# Substitutions in a nanobody designed against a putative FlgB

The target, a putative flagellar basal-body rod protein FlgB from Magnetofaba australis (possibly one domain of it): MIKYESREVAPVEIPEAKMDIQVTNDHQLTQIALRGEFVYSTMPSFVHLIKKLHGSERYCVDLGKATRIDSSGMGALLLLRDLVGEDHTRVVLCNMQPRVRQTLIKANFHRLFTLSDACKSAA

The starting nanobody: QVQLQESGGGLVQAGGSLRLSCAASGNTDDLYLMGWYRQAPGKEREFVAAITLSGTTLYADSVKGRFTISRDNAKNTVYLQMNSLKPEDTAVYYCASNLGEYWGQGTQVTVSS

Modelled complex:
Amino acid sequence: MIKYESREVAPVEIPEAKMDIQVTNDHQLTQIALRGEFVYSTMPSFVHLIKKLHGSERYCVDLGKATRIDSSGMGALLLLRDLVGEDHTRVVLCNMQPRVRQTLIKANFHRLFTLSDACKSAA
Amino acid sequence: QVQLQESGGGLVQAGGSLRLSCAASGNTDDLYLMGWYRQAPGKEREFVAAITLSGTTLYADSVKGRFTISRDNAKNTVYLQMNSLKPEDTAVYYCASNLGEYWGQGTQVTVSS
Repeated sequence: MIKYESREVAPVEIPEAKMDIQVTNDHQLTQIALRGEFVYSTMPSFVHLIKKLHGSERYCVDLGKATRIDSSGMGALLLLRDLVGEDHTRVVLCNMQPRVRQTLIKANFHRLFTLSDACKSAA
Repeated sequence: QVQLQESGGGLVQAGGSLRLSCAASGNTDDLYLMGWYRQAPGKEREFVAAITLSGTTLYADSVKGRFTISRDNAKNTVYLQMNSLKPEDTAVYYCASNLGEYWGQGTQVTVSS
């Protein structure tokens, strides 16, 4: 018996780029771990989250499980930087996979953020 | 809430220039990132440019070197200077705040070959 899969094209949910966000914070450090695709369709959740963040001296965005980033995702990182302060040492981007790192360096993000191999939760 | 009103669209020959404006009104205290998106017929809306409150800019690769975004914080207005326009730049251009928290109604830009 041969089964055929049919594909329905209704007002299909906008392609589900998936993103999971985990946050831990205290007065000294907010850590934001991003998993999945950091792109246009996933930005509303991230924007909603970061507008509620405040009060830490430093912020670390862990991109180790971020598989893709586009211009909207990069815009969201700039929004975070503006919300928490413009000092390039205030927000650290860490653990980037090679393709994501290349995208960020091409956009000169190394001049706007500290890029690191690891998020320094104790520092 | 916030209202965003675009202006400056129109018809222009390839190689020409247009300047778009986006004036924000209402409760404008929360307008950190302002930007432009565009949507051509039959295509998905795509990012064009954004500018932070402090003046840091970000551009899509397709417009780098041709488009310049700027803002006047005292007037709550964002500008998009579009030079060296190409037929593929034809689209409705939308002003957006904070990556789409608020949207304008759009202004048509048509670039004829």

The site is a helical surface of the target. It includes the hydrophobic Y40, M43, V47, M74, L78, L79 and L112, the small S71, S72, G75 and A76, and the charged K51, R81 and D82.

All structures and outcomes here are computed rather than measured. Numbering runs sequentially along each chain and follows no antibody scheme. Every substitution is made in the nanobody and judged against the current lead, which at first is the starting design.

## Trial 1

Could you let me know whether L99->I is likely to hurt the interaction with the target?

Yes, it likely hurts it. In CDR3, L99 rests on target V47, G75 and A76. Isoleucine keeps G75 and A76 and gains contact and a backbone hydrogen bond with S72, but loses V47. Binder E101 also stops lying against target K51. Branching closer to the backbone may cost useful reach in this setting.

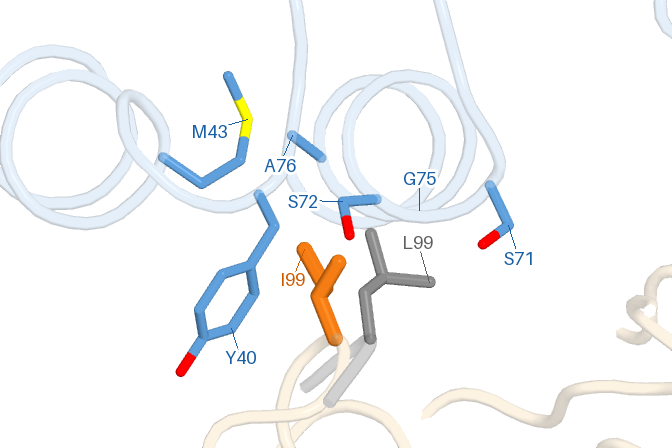
L99->I near target M43, S72, G75 and A76, with the old binder laid onto the new pose, the old side chain gray, the new one orange and target residues blue. These views use one predicted model apiece and draw its polar contacts as dashes; the description keeps to bonds found in a majority of the models.

## Trial 2

I'm worried L33->W might wreck binding. Should I be?

Yes, binding is predicted to worsen greatly. L33 in CDR1 lies against target G75 and L79, and the tryptophan variant has no reliable placement. Glycine lets a partner come very close to the helix, which probably leaves too little room for an indole.

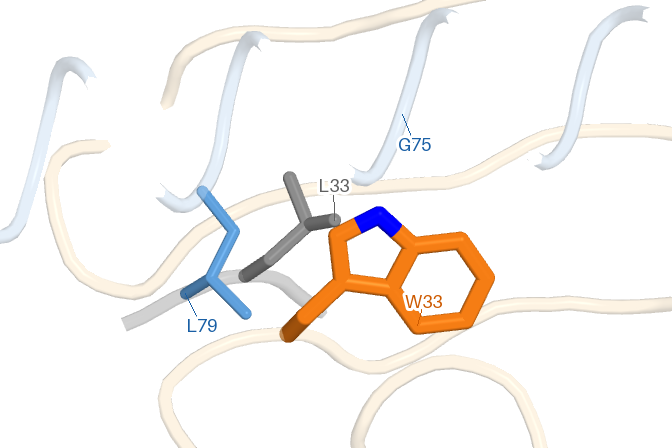
L33->W with target G75 and L79.

## Trial 3

True or false: compared with the current lead, Y32->F/T52->V/L58->P changes predicted binding very little.

False; it deteriorates sharply, and the complex becomes uncertain. In the lead, CDR1's Y32 touches target L79 and L83, while in CDR2, T52 meets L78 and D82 and L58 covers M74 and L78. The variant removes two hydroxyls and constrains the backbone with proline, and this trial cannot separate those effects.

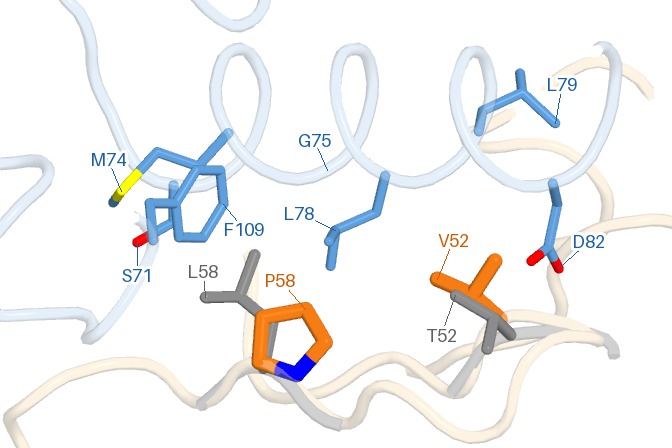
T52->V/L58->P laid onto the earlier design's pose, near target M74, L78 and D82.

## Trial 4

Could you advise me whether D30->N/L33->D/L53->V weakens or strengthens the binder's grip?

It is predicted to weaken it severely. No dependable pose remains. Asparagine removes the charge that pairs CDR1's D30 with target K51, aspartate puts a charge where L33 meets target G75 and L79, and valine replaces CDR2's L53, whose backbone hydrogen-bonds to target D82. Burying a carboxylate is a plausible cause, but is not tested alone.

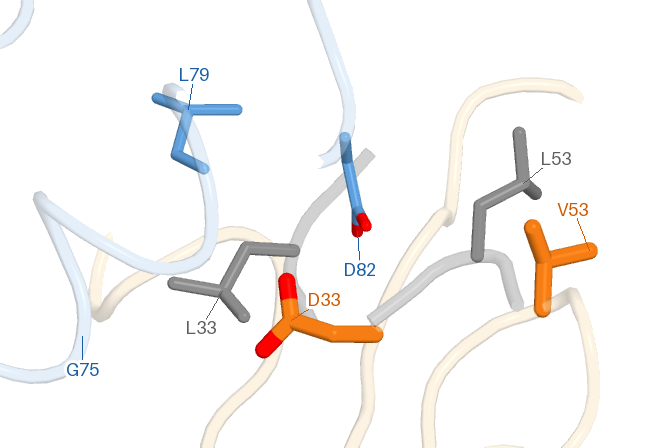
L33->D/L53->V with target G75, L79 and D82.

## Trial 5

Please excuse the basic question, but what does L33->Y do to affinity?

It greatly reduces predicted affinity, and the binder cannot be placed with confidence. Tyrosine is smaller than tryptophan, but its rigid ring probably still overfills the space that leucine occupies against target G75 and L79.

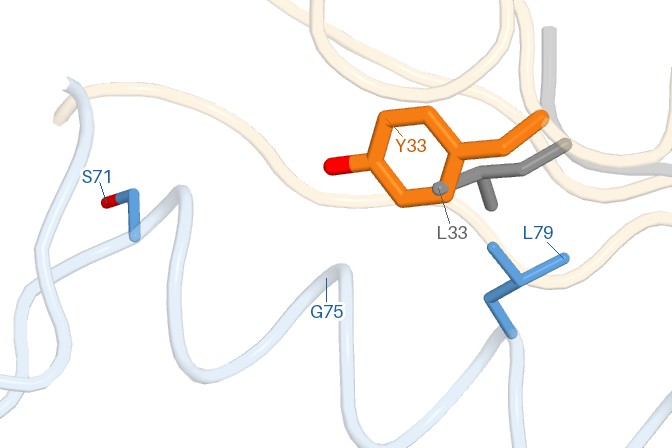
L33->Y with target S71, G75 and L79.

## Trial 6

Is E101->D likely to hurt the interaction?

Yes, it is expected to. E101 in CDR3 both forms a salt bridge with target K51 and lies against that residue. Aspartate, one methylene shorter, keeps only the salt bridge, suggesting that length matters here as well as charge.

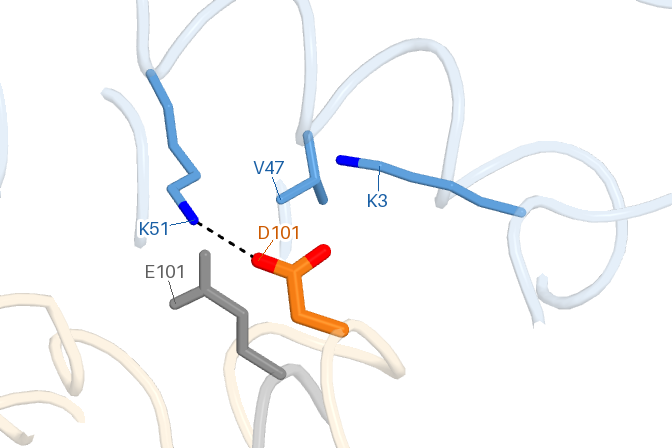
E101->D with target K3, V47 and K51.

## Trial 7

Should I worry that T28->I/L53->S/E101->D might wreck binding?

Binding is predicted to worsen. Position 28 in CDR1 stays clear of the target with either residue. S53 loses leucine's backbone hydrogen bond to target D82, and D101 again keeps only the salt bridge to target K51, while binder D30 loses its own bridge to that lysine. E101->D is unfavorable alone, so the other substitutions' share is unknown.

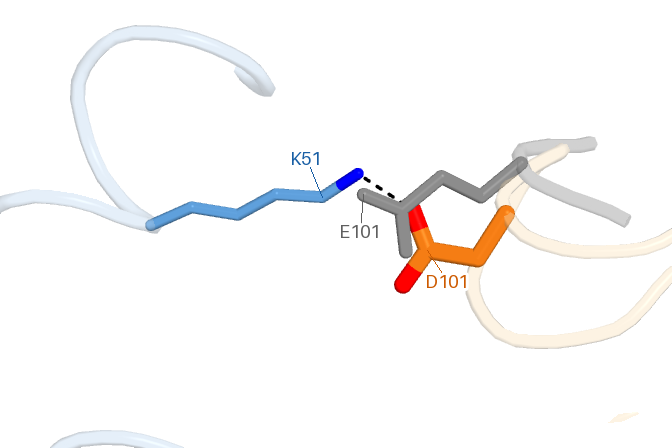
E101->D with target K51.

## Trial 8

True or false: L58->P makes little difference to predicted binding.

False; it falls steeply. Leucine covers target M74 and L78, whereas the proline variant has no trustworthy pose. Proline offers less hydrophobic reach and lacks a backbone NH, so it may distort this strand. This substitution could by itself account for trial 3, which leaves the other two there unjudged.

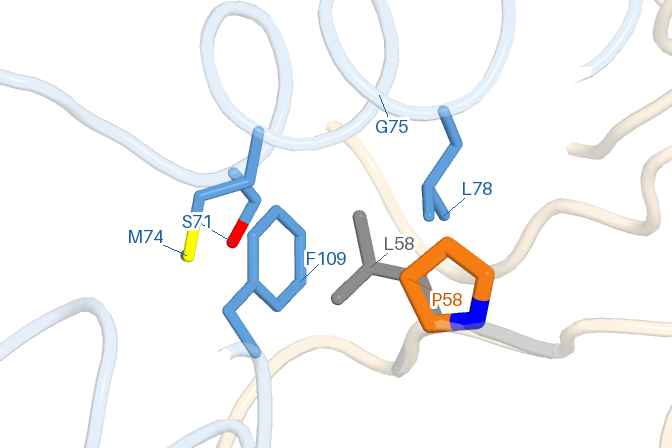
L58->P laid onto the earlier design's pose, near target M74 and L78.

## Trial 9

Does T52->Q weaken or strengthen the grip on the target?

It weakens the modelled grip. Glutamine keeps threonine's contacts with target L78 and D82 and adds hydrogen bonds to R81, D82 and the backbone of L78. However, binder L53 loses its backbone bond to D82. The longer side chain may displace the loop, and new hydrogen bonds need not repay the cost of shedding water.

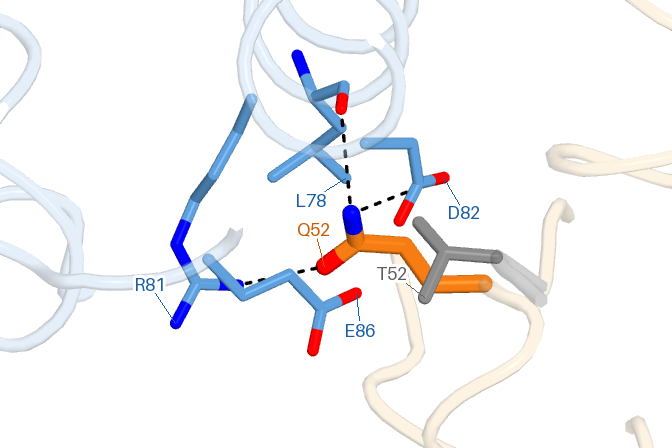
T52->Q with target L78, R81, D82 and E86.

## Trial 10

What does T52->Y do to affinity?

It lowers predicted affinity drastically, leaving the binding arrangement unresolved. Threonine sits against target L78 and D82. Together with the glutamine result, this suggests a space suited to a short side chain.

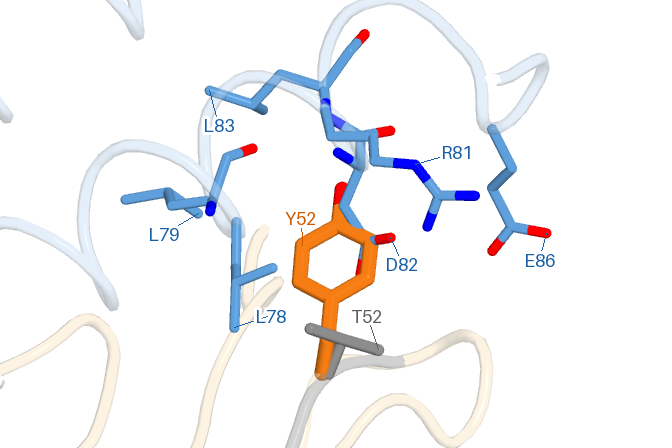
T52->Y laid onto the earlier design's pose, near target L78, R81 and D82.

## Trial 11

Could you tell me whether S54->D is likely to hurt the interaction?

No, it should actually help, and the variant becomes the current lead. S54 in CDR2 touches and hydrogen-bonds to target E86. Aspartate gives that up and sits near the like-charged target D82. The backbone bond from binder L53 to D82 also disappears, as does the salt bridge from framework D61 to target K106. These contacts do not explain the predicted gain.

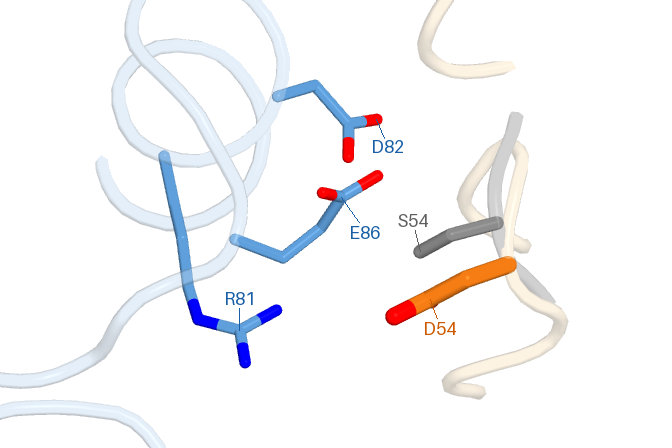
S54->D with target R81, D82 and E86.

## Trial 12

I'm worried L33->I/L53->R/L99->I might wreck binding. Should I be?

No, they are predicted to enhance it, and all three join D54 in the current lead. I33 keeps target G75 and L79 and adds L78. R53, like the leucine before it, only grazes target D82. I99 trades target V47 for M43 and S72 while keeping G75 and A76. In the framework, Y37 gains a hydrogen bond to target S72, and W103 settles against target Y40.

The binder may be seating more snugly, but this trial cannot credit any one substitution. L99->I is unfavorable alone in trial 1, so either its effect depends on context or the others outweigh it.

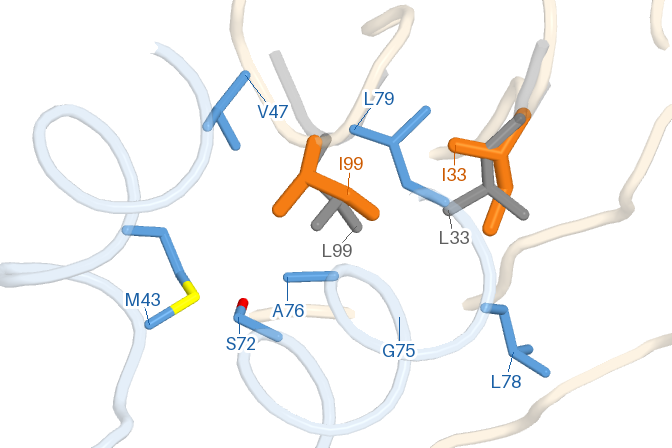
L33->I/L99->I with target M43, S72, G75, A76, L78 and L79.

## Trial 13

True or false: N98->F changes predicted binding very little.

False; it deteriorates greatly. N98 in CDR3 rests on target L79 in the current lead, and phenylalanine yields no credible complex. A hydrophobic neighbor might seem to invite a ring, but there is probably no room for one, or the loop may need asparagine to hold its shape.

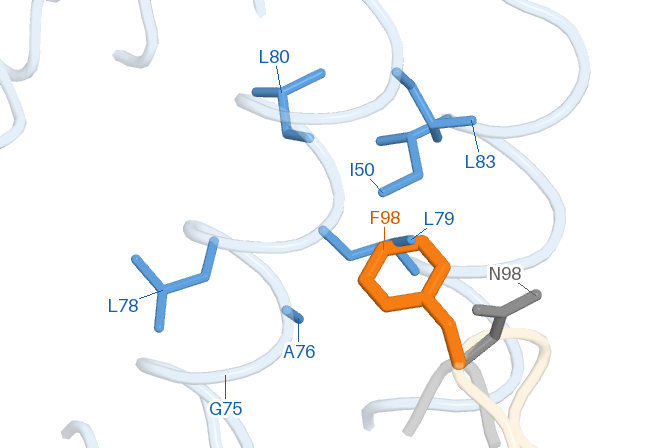
N98->F laid onto the earlier design's pose, near target A76, L79 and L83.

## Trial 14

Would I33->F weaken or strengthen the binder's hold?

It is predicted to weaken it greatly. Isoleucine fits against target G75, L78 and L79, while phenylalanine leaves the pose in doubt. Since this ring has no polar group and fares as tryptophan and tyrosine do, bulk and shape are the likely problem.

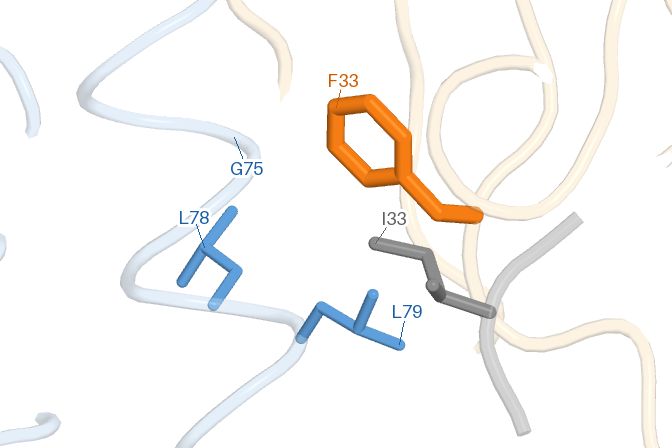
I33->F with target G75, L78 and L79.

## Trial 15

What does R53->L do to affinity for the target?

It reduces predicted affinity. This reversal isolates one part of trial 12 and shows that arginine is favored in this background. Both residues merely brush target D82, so direct contacts do not explain the difference. A positive charge may ease repulsion between binder D54 and target D82 and E86.

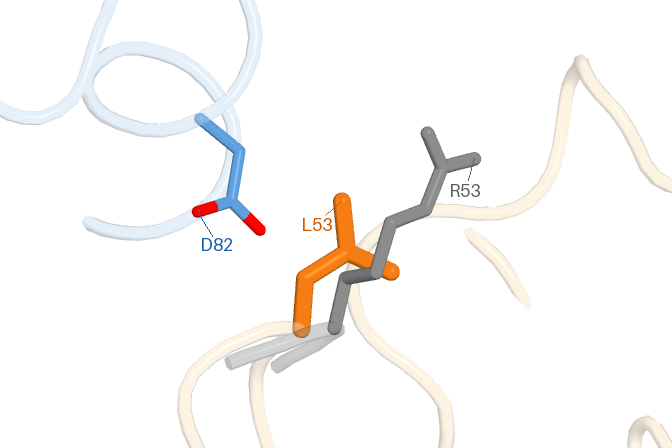
R53->L with target D82.

## Trial 16

Is I99->F likely to hurt the interaction with the target?

Yes, it likely hurts it badly, and no convincing pose emerges. I99 nestles among target M43, S72, G75 and A76. These mostly small residues allow a close approach, which a phenyl ring probably obstructs.

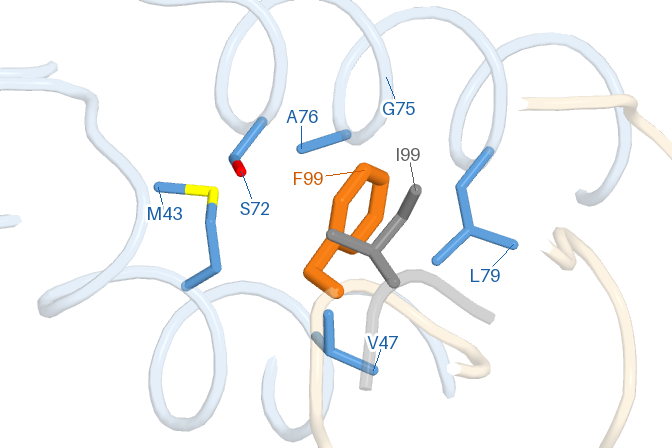
I99->F with target M43, V47, S72, G75, A76 and L79.

## Trial 17

Should I be worried about what I33->H/D54->E/I99->T does to binding?

Yes, binding is predicted to become far worse, with no well-defined complex. Histidine puts a polar ring where I33 meets target G75, L78 and L79. Glutamate lengthens an acid already near target E86, and threonine shrinks the hydrophobic surface that I99 offers target M43, G75 and A76. Any of these could contribute, though the histidine fits the pattern of rings at position 33.

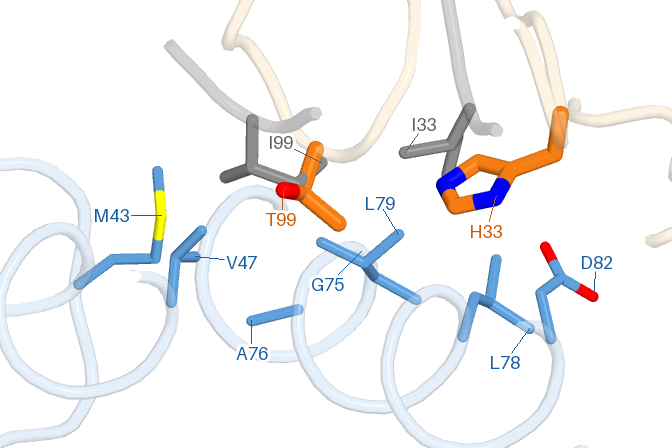
I33->H/I99->T with target M43, G75, A76, L78 and L79.

## Trial 18

True or false: Y32->G leaves predicted binding much as it is.

False; it improves, and this variant becomes the current lead. Y32 lies against target L79, D82 and L83, whereas glycine only skims L79 and D82. Meanwhile, binder R53 closes on target D82 and forms a salt bridge, and CDR2's T56 gains contact with target L78. Removing the ring, or loosening the CDR1 backbone, may let CDR2 seat better.

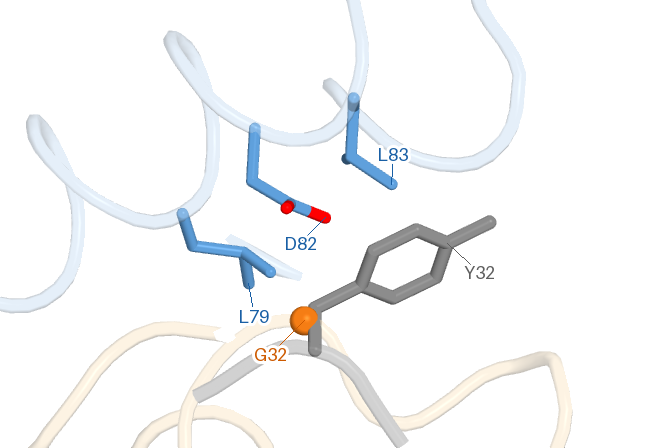
Y32->G with target L79, D82 and L83.

## The final design and what the target wants

The best design overall carries Y32->G/L33->I/L53->R/S54->D/L99->I. It is predicted to bind far better than the start, and its interface is modelled with confidence.

Its sequence: QVQLQESGGGLVQAGGSLRLSCAASGNTDDLGIMGWYRQAPGKEREFVAAITRDGTTLYADSVKGRFTISRDNAKNTVYLQMNSLKPEDTAVYYCASNIGEYWGQGTQVTVSS

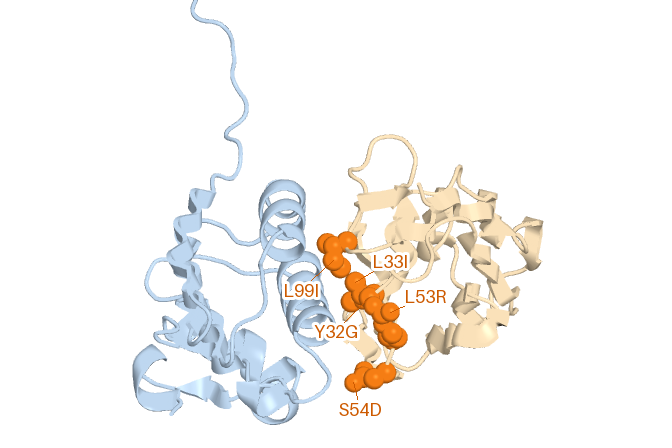
The final complex, with the target pale blue, the binder pale orange and side chains that differ from the start shown as orange spheres.

The predictions favor compact, aliphatic side chains at the center of this site. Binder I33 covers target G75, L78 and L79, and I99 covers M43, S72, G75 and A76, although isoleucine at 99 is supported only in combination. Binder L58 lies on target S71, M74 and L78. The modest T52 and N98 suit target L78 and L79 respectively, and glycine is preferred to tyrosine at binder position 32.

Around that center, the favored design matches charges. Binder D30 and E101 pair with target K51, with glutamate preferred to aspartate at 101. Binder R53 pairs with target D82, and in the final model D54 pairs with target R81. Further contacts, not tested by substitution, come from binder T56 on target L78 and L112, and from the framework: Y37 and W103 on target Y40, Y37 hydrogen-bonded to S72, and F47 on S71.

The predictions argue against aromatic rings at binder positions 33, 52, 98 and 99, glutamine at 52 and proline at 58. They appear to reward a close fit to the helices more than added bulk or extra hydrogen bonds.